Designing a small binder for a streptococcal MmcQ/YjbR protein

A tryptophan on a short helix was the landmark of this site on an MmcQ/YjbR family DNA-binding protein from Streptococcus. Around it lay tyrosines, a methionine, lysines and acidic residues. Every structure and outcome here was computed, and none was measured at the bench.

Target sequence: MKAQDKIEFCKEVGQSLPGAKVYFRDGWDCFYFDLEGKYFAMMGVDEDAYITLKNNPDKNEELRQVYSDVIRPGYYTSKKHWNSIDLHAEEITSNMLEQLIKESYNLVFATLTKKGIVCLKQMKL

Starting binder, 94 residues: GYEAIVEASTPDEVQEIMNGLIEEARALLAEDTEEGADRADDVLDEMQDLAFAITAKGGRIDGDDADKLNLYAFVLFRLIRKRRRQIRRRRARR

Computed backbone of the complex, before any changes:
Amino acid sequence: MKAQDKIEFCKEVGQSLPGAKVYFRDGWDCFYFDLEGKYFAMMGVDEDAYITLKNNPDKNEELRQVYSDVIRPGYYTSKKHWNSIDLHAEEITSNMLEQLIKESYNLVFATLTKKGIVCLKQMKL
Amino acid sequence: GYEAIVEASTPDEVQEIMNGLIEEARALLAEDTEEGADRADDVLDEMQDLAFAITAKGGRIDGDDADKLNLYAFVLFRLIRKRRRQIRRRRARR
């Protein structure tokens, strides 16, 4: 599967998730996977094709150990919750991408539910 | 650093500082020059300092400001590298 095919597949998976919106941000050259104002993925396109996804720190470290050349920390100050996945790499399959996108969505969704309850209580709005 | 500023600031004021850094970096990259990319890299360092200060203060109450800033910083980091590669390729072609 070519990197471009993986990009389109990731967009389709993200768009299929309840409440999710996937859109391109001019000036950032990146697709944002948005759930109620929080991002569960960011995806670079073209020659810098990657997807950055949230997961448990232990899972993210395991992925980096297994896929050391193609999965890297999302950013040094991110506290290990984000990995960046090279979409050019052949070992990165569509099944794997679908699973990891859904895991990121679920983690962000769970955070929104807790935060939403707290915000409603605090704001009384 | 940003420790004193974050300590003295409201969450909304911290978000305004974050948004300002993000927009400044984007504008510098839009210049499409190696100098613009170098200056955007300096802004990235500022974003890292701000994210660290937010985390150190315990802005973990919502956690979102530091997490959001780190995610934007990652996108910016990759965009800076992409722009530098594009600029070098144009110079090498003649």
């Amino acid at each position: 599967m070519k990197a471009q095919d993986k990009i389109e597949f990731c967009k389709e998976v993200g768009q299929s998730l309840p409440g999710a919106k996937v859109y391109f941000r001019d000036g950032w050259d990146c697709f944002y996977f948005d759930l109620e104002g929080k991002y569960f993925a960011m995806m670079g396109v073209d020659e810098d094709a990657y997807i950055t996804l949230k997961n448990n720190p232990d899972k993210n470290e395991e992925l980096r150990q297994v896929y050391s050349d193609v999965i890297r920390p999302g950013y040094y100050t991110s506290k290990k919750h984000w990995n960046s996945i090279d979409l050019h790499a052949e070992e990165i399959t569509s099944n794997m991408l679908e699973q990891l996108i859904k895991e990121s969505y679920n983690l962000v969704f769970a955070t929104l539910t807790k935060k939403g309850i707290v915000c409603l209580k605090q704001m009384k709005l | 650093g940003y420790e004193a500023i974050v300590e003295a600031s409201t969450p909304d004021e911290v978000q305004e500082i974050m948004n300002g850094l993000i927009e400044e970096a984007r504008a510098l990259l839009a210049e499409d020059t190696e100098e613009g990319a170098d200056r955007a890299d300096d802004v990235l360092d500022e974003m890292q300092d701000l994210a660290f200060a937010i985390t150190a203060k315990g802005g973990r109450i919502d956690g979102d400001d530091a997490d959001k800033l780190n995610l934007y910083a990652f996108v910016l980091f990759r965009l800076i590298r992409k722009r530098r590669r594009q600029i070098r390729r144009r110079r090498a072609r003649r």

In the starting model, the binder's fourth helix lay across the site, while its second helix reached that tryptophan, the target's Trp28. All mutations were in the binder, and each candidate was built from and compared with the running best, initially the starting design.

1. p.Leu79Gln in the binder: predicted to be a poorer binder than the running best. Leu79, on the fourth helix, had rested against the target's Trp28 and Asp29, but the glutamine variant could not be placed with confidence. A polar amide was probably a poor cover for the tryptophan ring.

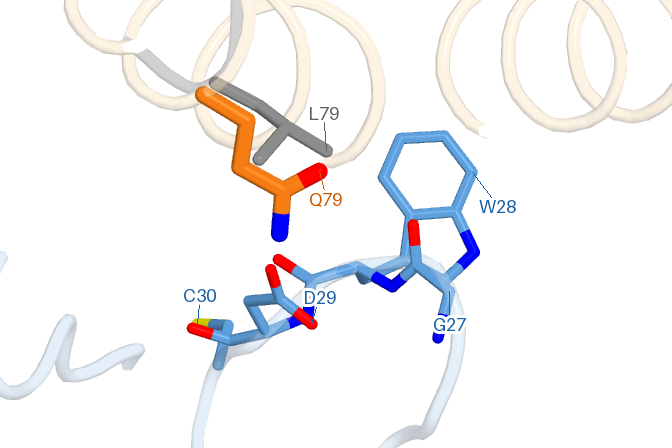
The p.Leu79Gln mutation overlaid on the earlier pose near target Trp28 and Asp29, with the old side chain gray, the new one orange and target residues blue. Here and below, any dashes link polar atoms that lie close in one sampled model; a bond that most other predictions lack is treated as absent in the text.

2. With p.Ala73Asp in place, predicted binding was weaker than for the running best. Ala73, also on the fourth helix, had no consistent target contact, and the variant's pose was uncertain, so contacts offered no explanation. There may have been little room for anything larger than alanine.

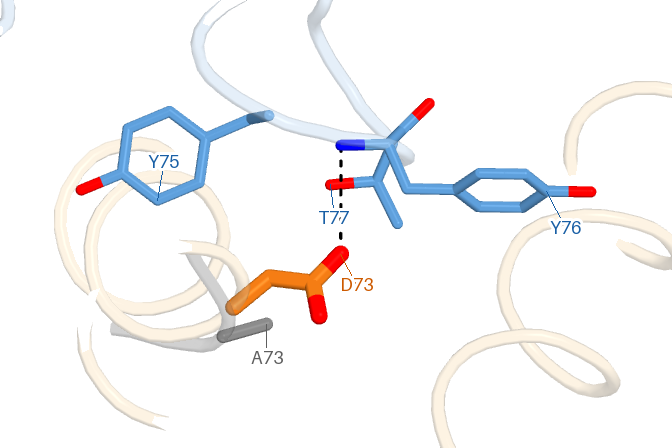
The p.Ala73Asp mutation near target Tyr75, Tyr76 and Thr77.

3. Modelled binding by the p.Tyr72Val variant trailed that of the running best. The binder's Tyr72 had hydrogen-bonded to the target's Arg25 and leaned on Trp28 and Tyr32. No reliable complex emerged with valine, which lacks both the ring and the hydroxyl and was probably too short to reach those partners.

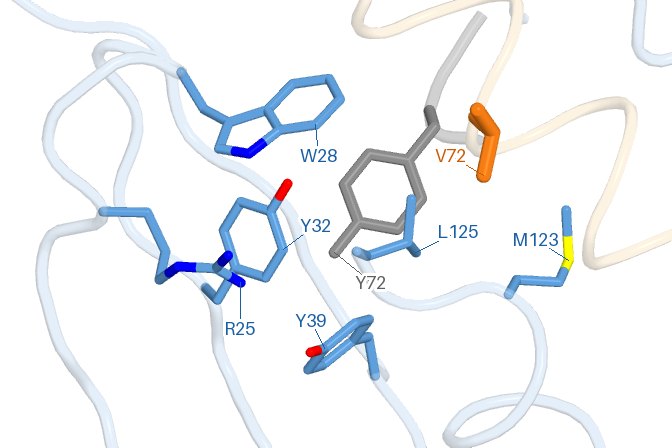
The p.Tyr72Val mutation with target Arg25, Trp28 and Tyr32.

4. The p.Asn70Gln substitution reduced predicted affinity for the target. Asn70, on the fourth helix, had sat against Thr77 in a target loop and hydrogen-bonded to it. Glutamine offered the same amide one carbon farther out, yet left the docking unresolved, suggesting that length mattered here.

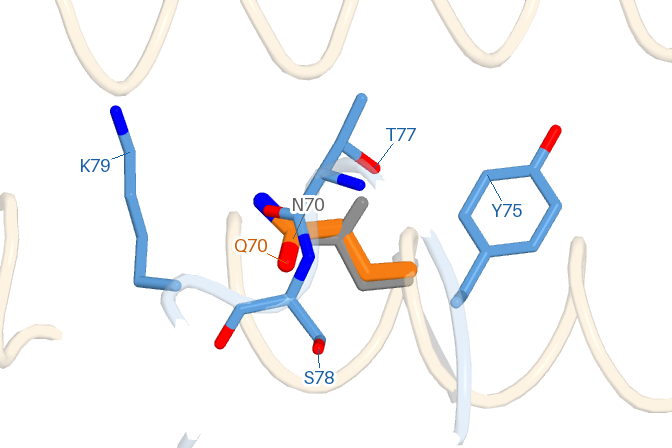
The p.Asn70Gln mutation overlaid on the earlier pose beside target Tyr75, Thr77 and Ser78.

5. Predicted affinity after p.Ile22Asp: essentially unchanged. Ile22, on the second helix, had pressed against the target's Trp28, whereas aspartate only grazed Gly27. The binder shifted, bringing its Gln15 and Met18 onto Trp28, and Gln15 replaced its Tyr72 as the hydrogen-bond partner of the target's Arg25. Binder Arg26 left Trp28, and binder Leu71 left Trp82. Gains and losses apparently balanced, and the starting design remained the running best.

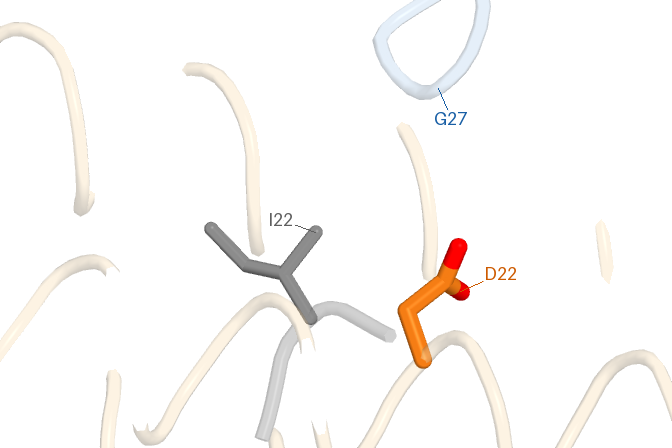
The p.Ile22Asp mutation near target Gly27, with the old binder overlaid on the new pose.

6. p.Arg26Tyr gave what was expected to be a poorer binder than the running best. Arg26, on the second helix, had lain along the target's Gly27 and Trp28. The tyrosine version found no convincing position, perhaps because a rigid ring could not follow that surface as a flexible arginine did.

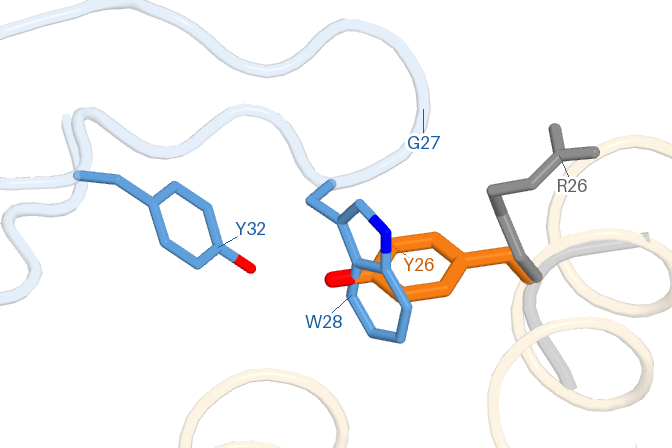
The p.Arg26Tyr mutation overlaid on the earlier pose by target Gly27, Trp28 and Tyr32.

7. With p.Arg89Tyr in place, binding was predicted to be weaker. Arg89, far along the fourth helix, had formed a salt bridge with the target's Glu47. Tyrosine could not supply that charge, which may be why the variant lacked a dependable pose.

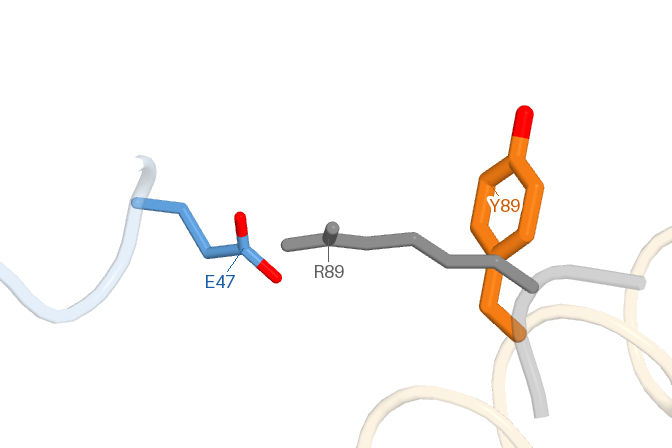
The p.Arg89Tyr mutation beside target Glu47.

8. Computed binding by the p.Arg78His/p.Leu79Phe variant fell below that of the running best. Arg78 had paired with the target's Asp48, rested on Tyr50 and hydrogen-bonded to Ser84, while Leu79 had touched Trp28 and Asp29. The new complex was poorly defined. Histidine is shorter and mostly uncharged, and phenylalanine is bulkier than leucine, so either could have been responsible.

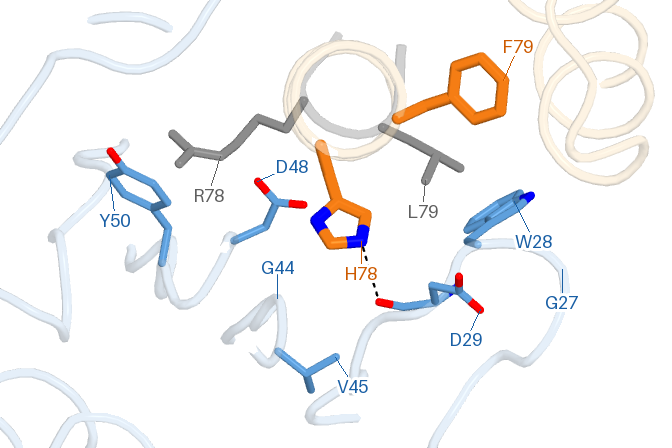
The p.Arg78His/p.Leu79Phe mutations with target Trp28, Asp29, Asp48 and Tyr50.

9. The p.Phe74Tyr substitution lowered modelled affinity. Phe74, on the fourth helix, had nestled among the target's Tyr50, Thr52, Gly74, Tyr75 and Ser84. With just a hydroxyl added, the binder's placement became doubtful. The pocket may have lacked space or a hydrogen-bond partner for it.

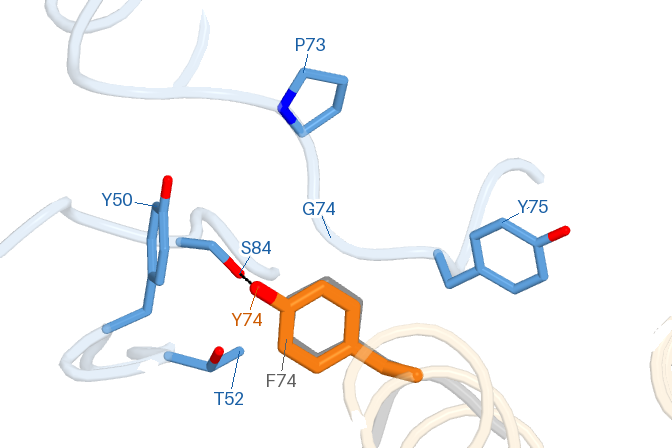
The p.Phe74Tyr mutation among target Tyr50, Thr52, Gly74, Tyr75 and Ser84.

10. Predicted affinity after p.Ala73Phe/p.Arg85Asp: reduced. Ala73 had made no lasting target contact, Arg85 had only brushed the target's Glu47 and Asp48, and the variant had no trustworthy pose. Crowding at position 73 would fit the earlier aspartate result, but Asp85 could also have repelled the acidic loop.

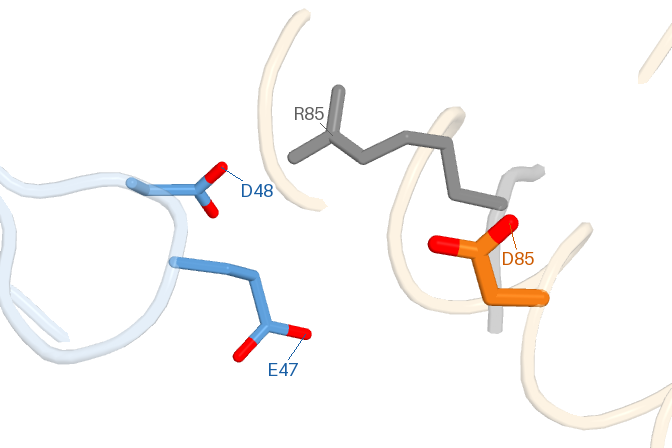
The p.Arg85Asp mutation near target Glu47 and Asp48.

11. p.Leu71Glu/p.Tyr72Phe in the binder: predicted to bind less well than the running best. Leu71 had fitted against the target's Tyr39, Met42 and Trp82, and Tyr72 had hydrogen-bonded to Arg25. No clear binding mode remained. Placing a charge in that hydrophobic patch was plausibly costly, though its effect could not be separated from the loss of the tyrosine hydroxyl.

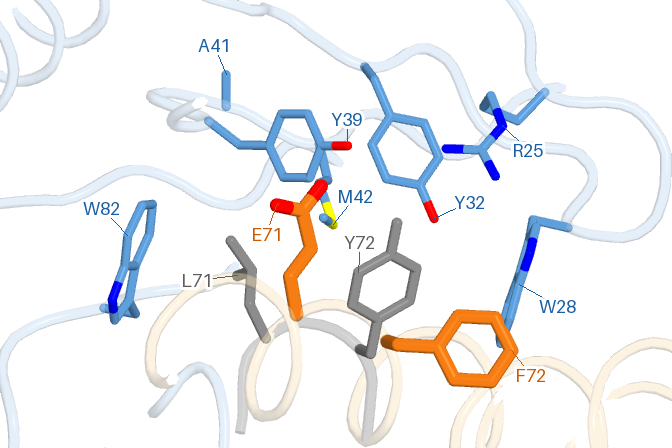
The p.Leu71Glu/p.Tyr72Phe mutations overlaid on the earlier pose with target Arg25, Trp28, Tyr39, Met42 and Trp82.

12. With p.Asn70Tyr in place, expected binding was weaker than for the running best. Asparagine's hydrogen bond to the target's Thr77 gave way to an uncertain pose. Tyrosine and glutamine are both longer than asparagine, consistent with a tight fit against this loop.

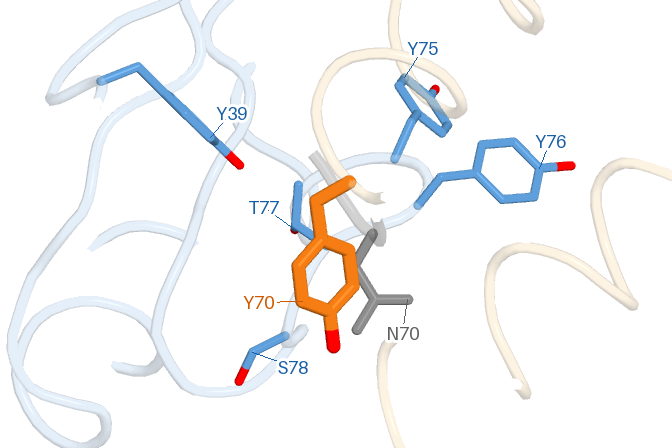
The p.Asn70Tyr mutation beside target Tyr75, Tyr76 and Thr77.

13. Predicted binding by the p.Asp67Glu variant surpassed that of the running best. Asp67, on the fourth helix, had formed a salt bridge with the target's Lys54. Glutamate kept it and also touched and hydrogen-bonded to Trp82, probably thanks to its extra reach. The binder's Leu44 and Ala73 also settled against the target's Tyr76. This candidate became the running best.

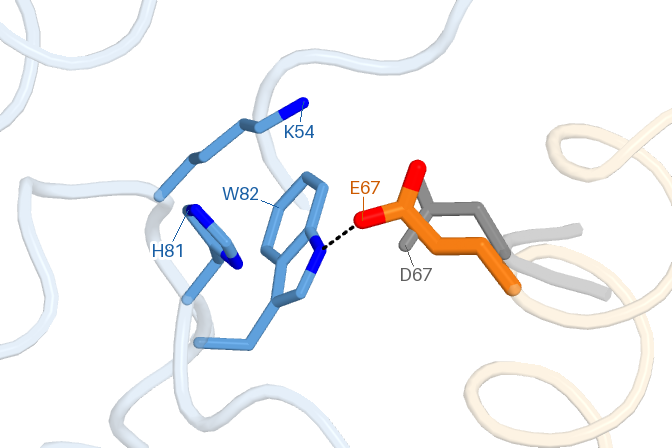
The p.Asp67Glu mutation with target Lys54, His81 and Trp82.

14. The p.Gly58Ala substitution greatly enhanced predicted affinity. Gly58, on the third helix, had no regular target contact, and alanine scarcely reached the target's Lys79, so direct contact explained little. Alanine favors helices more than glycine does and may have steadied the binder. The pose moved: binder Gln15 and Met18 replaced Ile22 and Arg26 on the target's Trp28, Gln15 hydrogen-bonded to Arg25, and binder Leu44 left Tyr76. A similar shift in candidate 5 had brought no net gain. Ala58 was carried forward with Glu67.

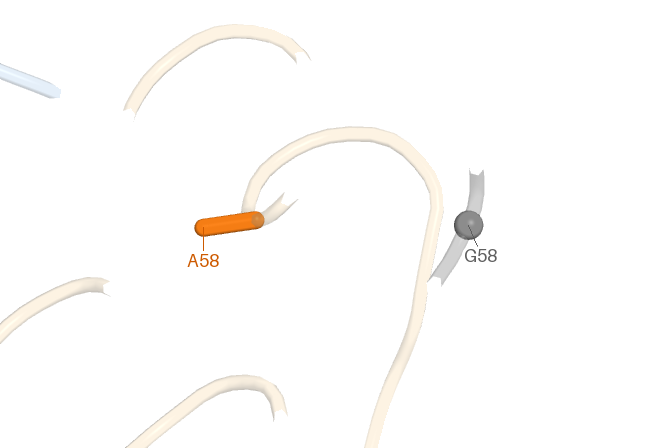
The p.Gly58Ala mutation, with the old binder overlaid on the new pose and no target residue close enough to draw.

15. Predicted affinity after p.Ile22Glu/p.Arg83Met: sharply reduced. Glu22 lay against the target's Gly27, as isoleucine had, but Met83 lost arginine's salt bridge to the target's Asp29. The binder's Arg26 swung from the target's Asp26 to Asp29 and the backbone of Gly27. An acid at position 22 had been tolerated earlier, which pointed to the loss of Arg83, although neither mutation was tested alone. Both were dropped.

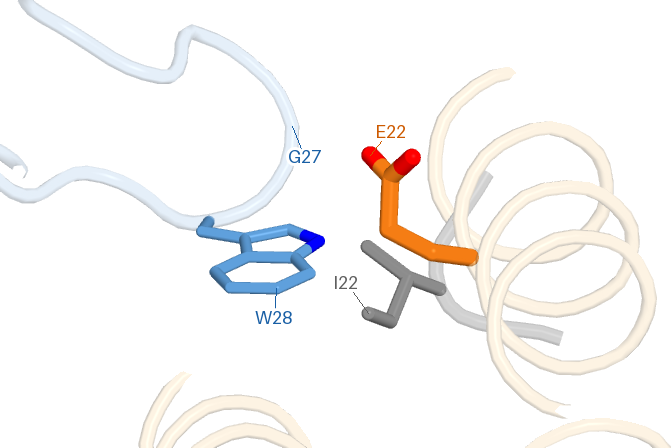
The p.Ile22Glu mutation near target Gly27 and Trp28.

16. p.Gln15Glu/p.Lys82Arg in the binder: predicted to be a better binder than the running best. Glu15 stayed on the target's Trp28 and turned the hydrogen bond with Arg25 into a salt bridge. Lys82 had by then paired only with the target's Asp29, whereas arginine, with its broad charged tip, also engaged Asp46 and Asp48. The binder's Arg85 came to rest on Glu47. Both mutations appeared to improve charge pairing, and both were kept, though their shares of the gain were unknown.

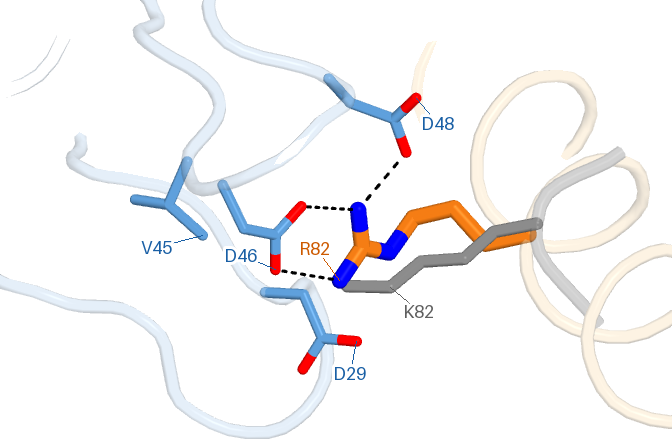
The p.Lys82Arg mutation with target Asp29, Asp46 and Asp48.

The best design overall carried p.Gln15Glu/p.Gly58Ala/p.Asp67Glu/p.Lys82Arg. It had a confidently modelled interface and was predicted to bind far better than the starting design.

Final binder: GYEAIVEASTPDEVEEIMNGLIEEARALLAEDTEEGADRADDVLDEMQDLAFAITAKAGRIDGDDAEKLNLYAFVLFRLIRRRRRQIRRRRARR

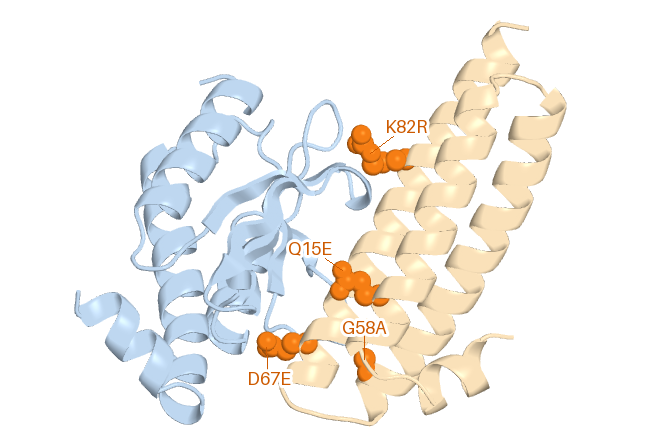
The final complex, with the target pale blue, the binder pale orange and side chains that differ from the start as orange spheres.

The predictions favored a hydrophobic center flanked by matched charges. The binder's Met18, Leu71, Tyr72, Val75 and Leu79 surrounded the target's Trp28, while Phe74 lay against Met42, Tyr50 and Tyr75. Compact, polar Asn70 suited the target's Thr77, and alanine was preferred at binder positions 58 and 73.

Around that center, the models favored binder acids at positions 15, 64 and 67, facing the target's Arg25, Lys38 and Lys54 respectively. Arginines at 82, 83, 85 and 89 matched the acidic patch of Asp29, Asp46, Glu47 and Asp48, with Arg78 hydrogen-bonding alongside to Tyr50 and the backbone of Trp28 and Asp29. The predictions argued against adding polarity to the center, shrinking Tyr72, enlarging Asn70 or Ala73, and removing positive charge opposite the acidic patch.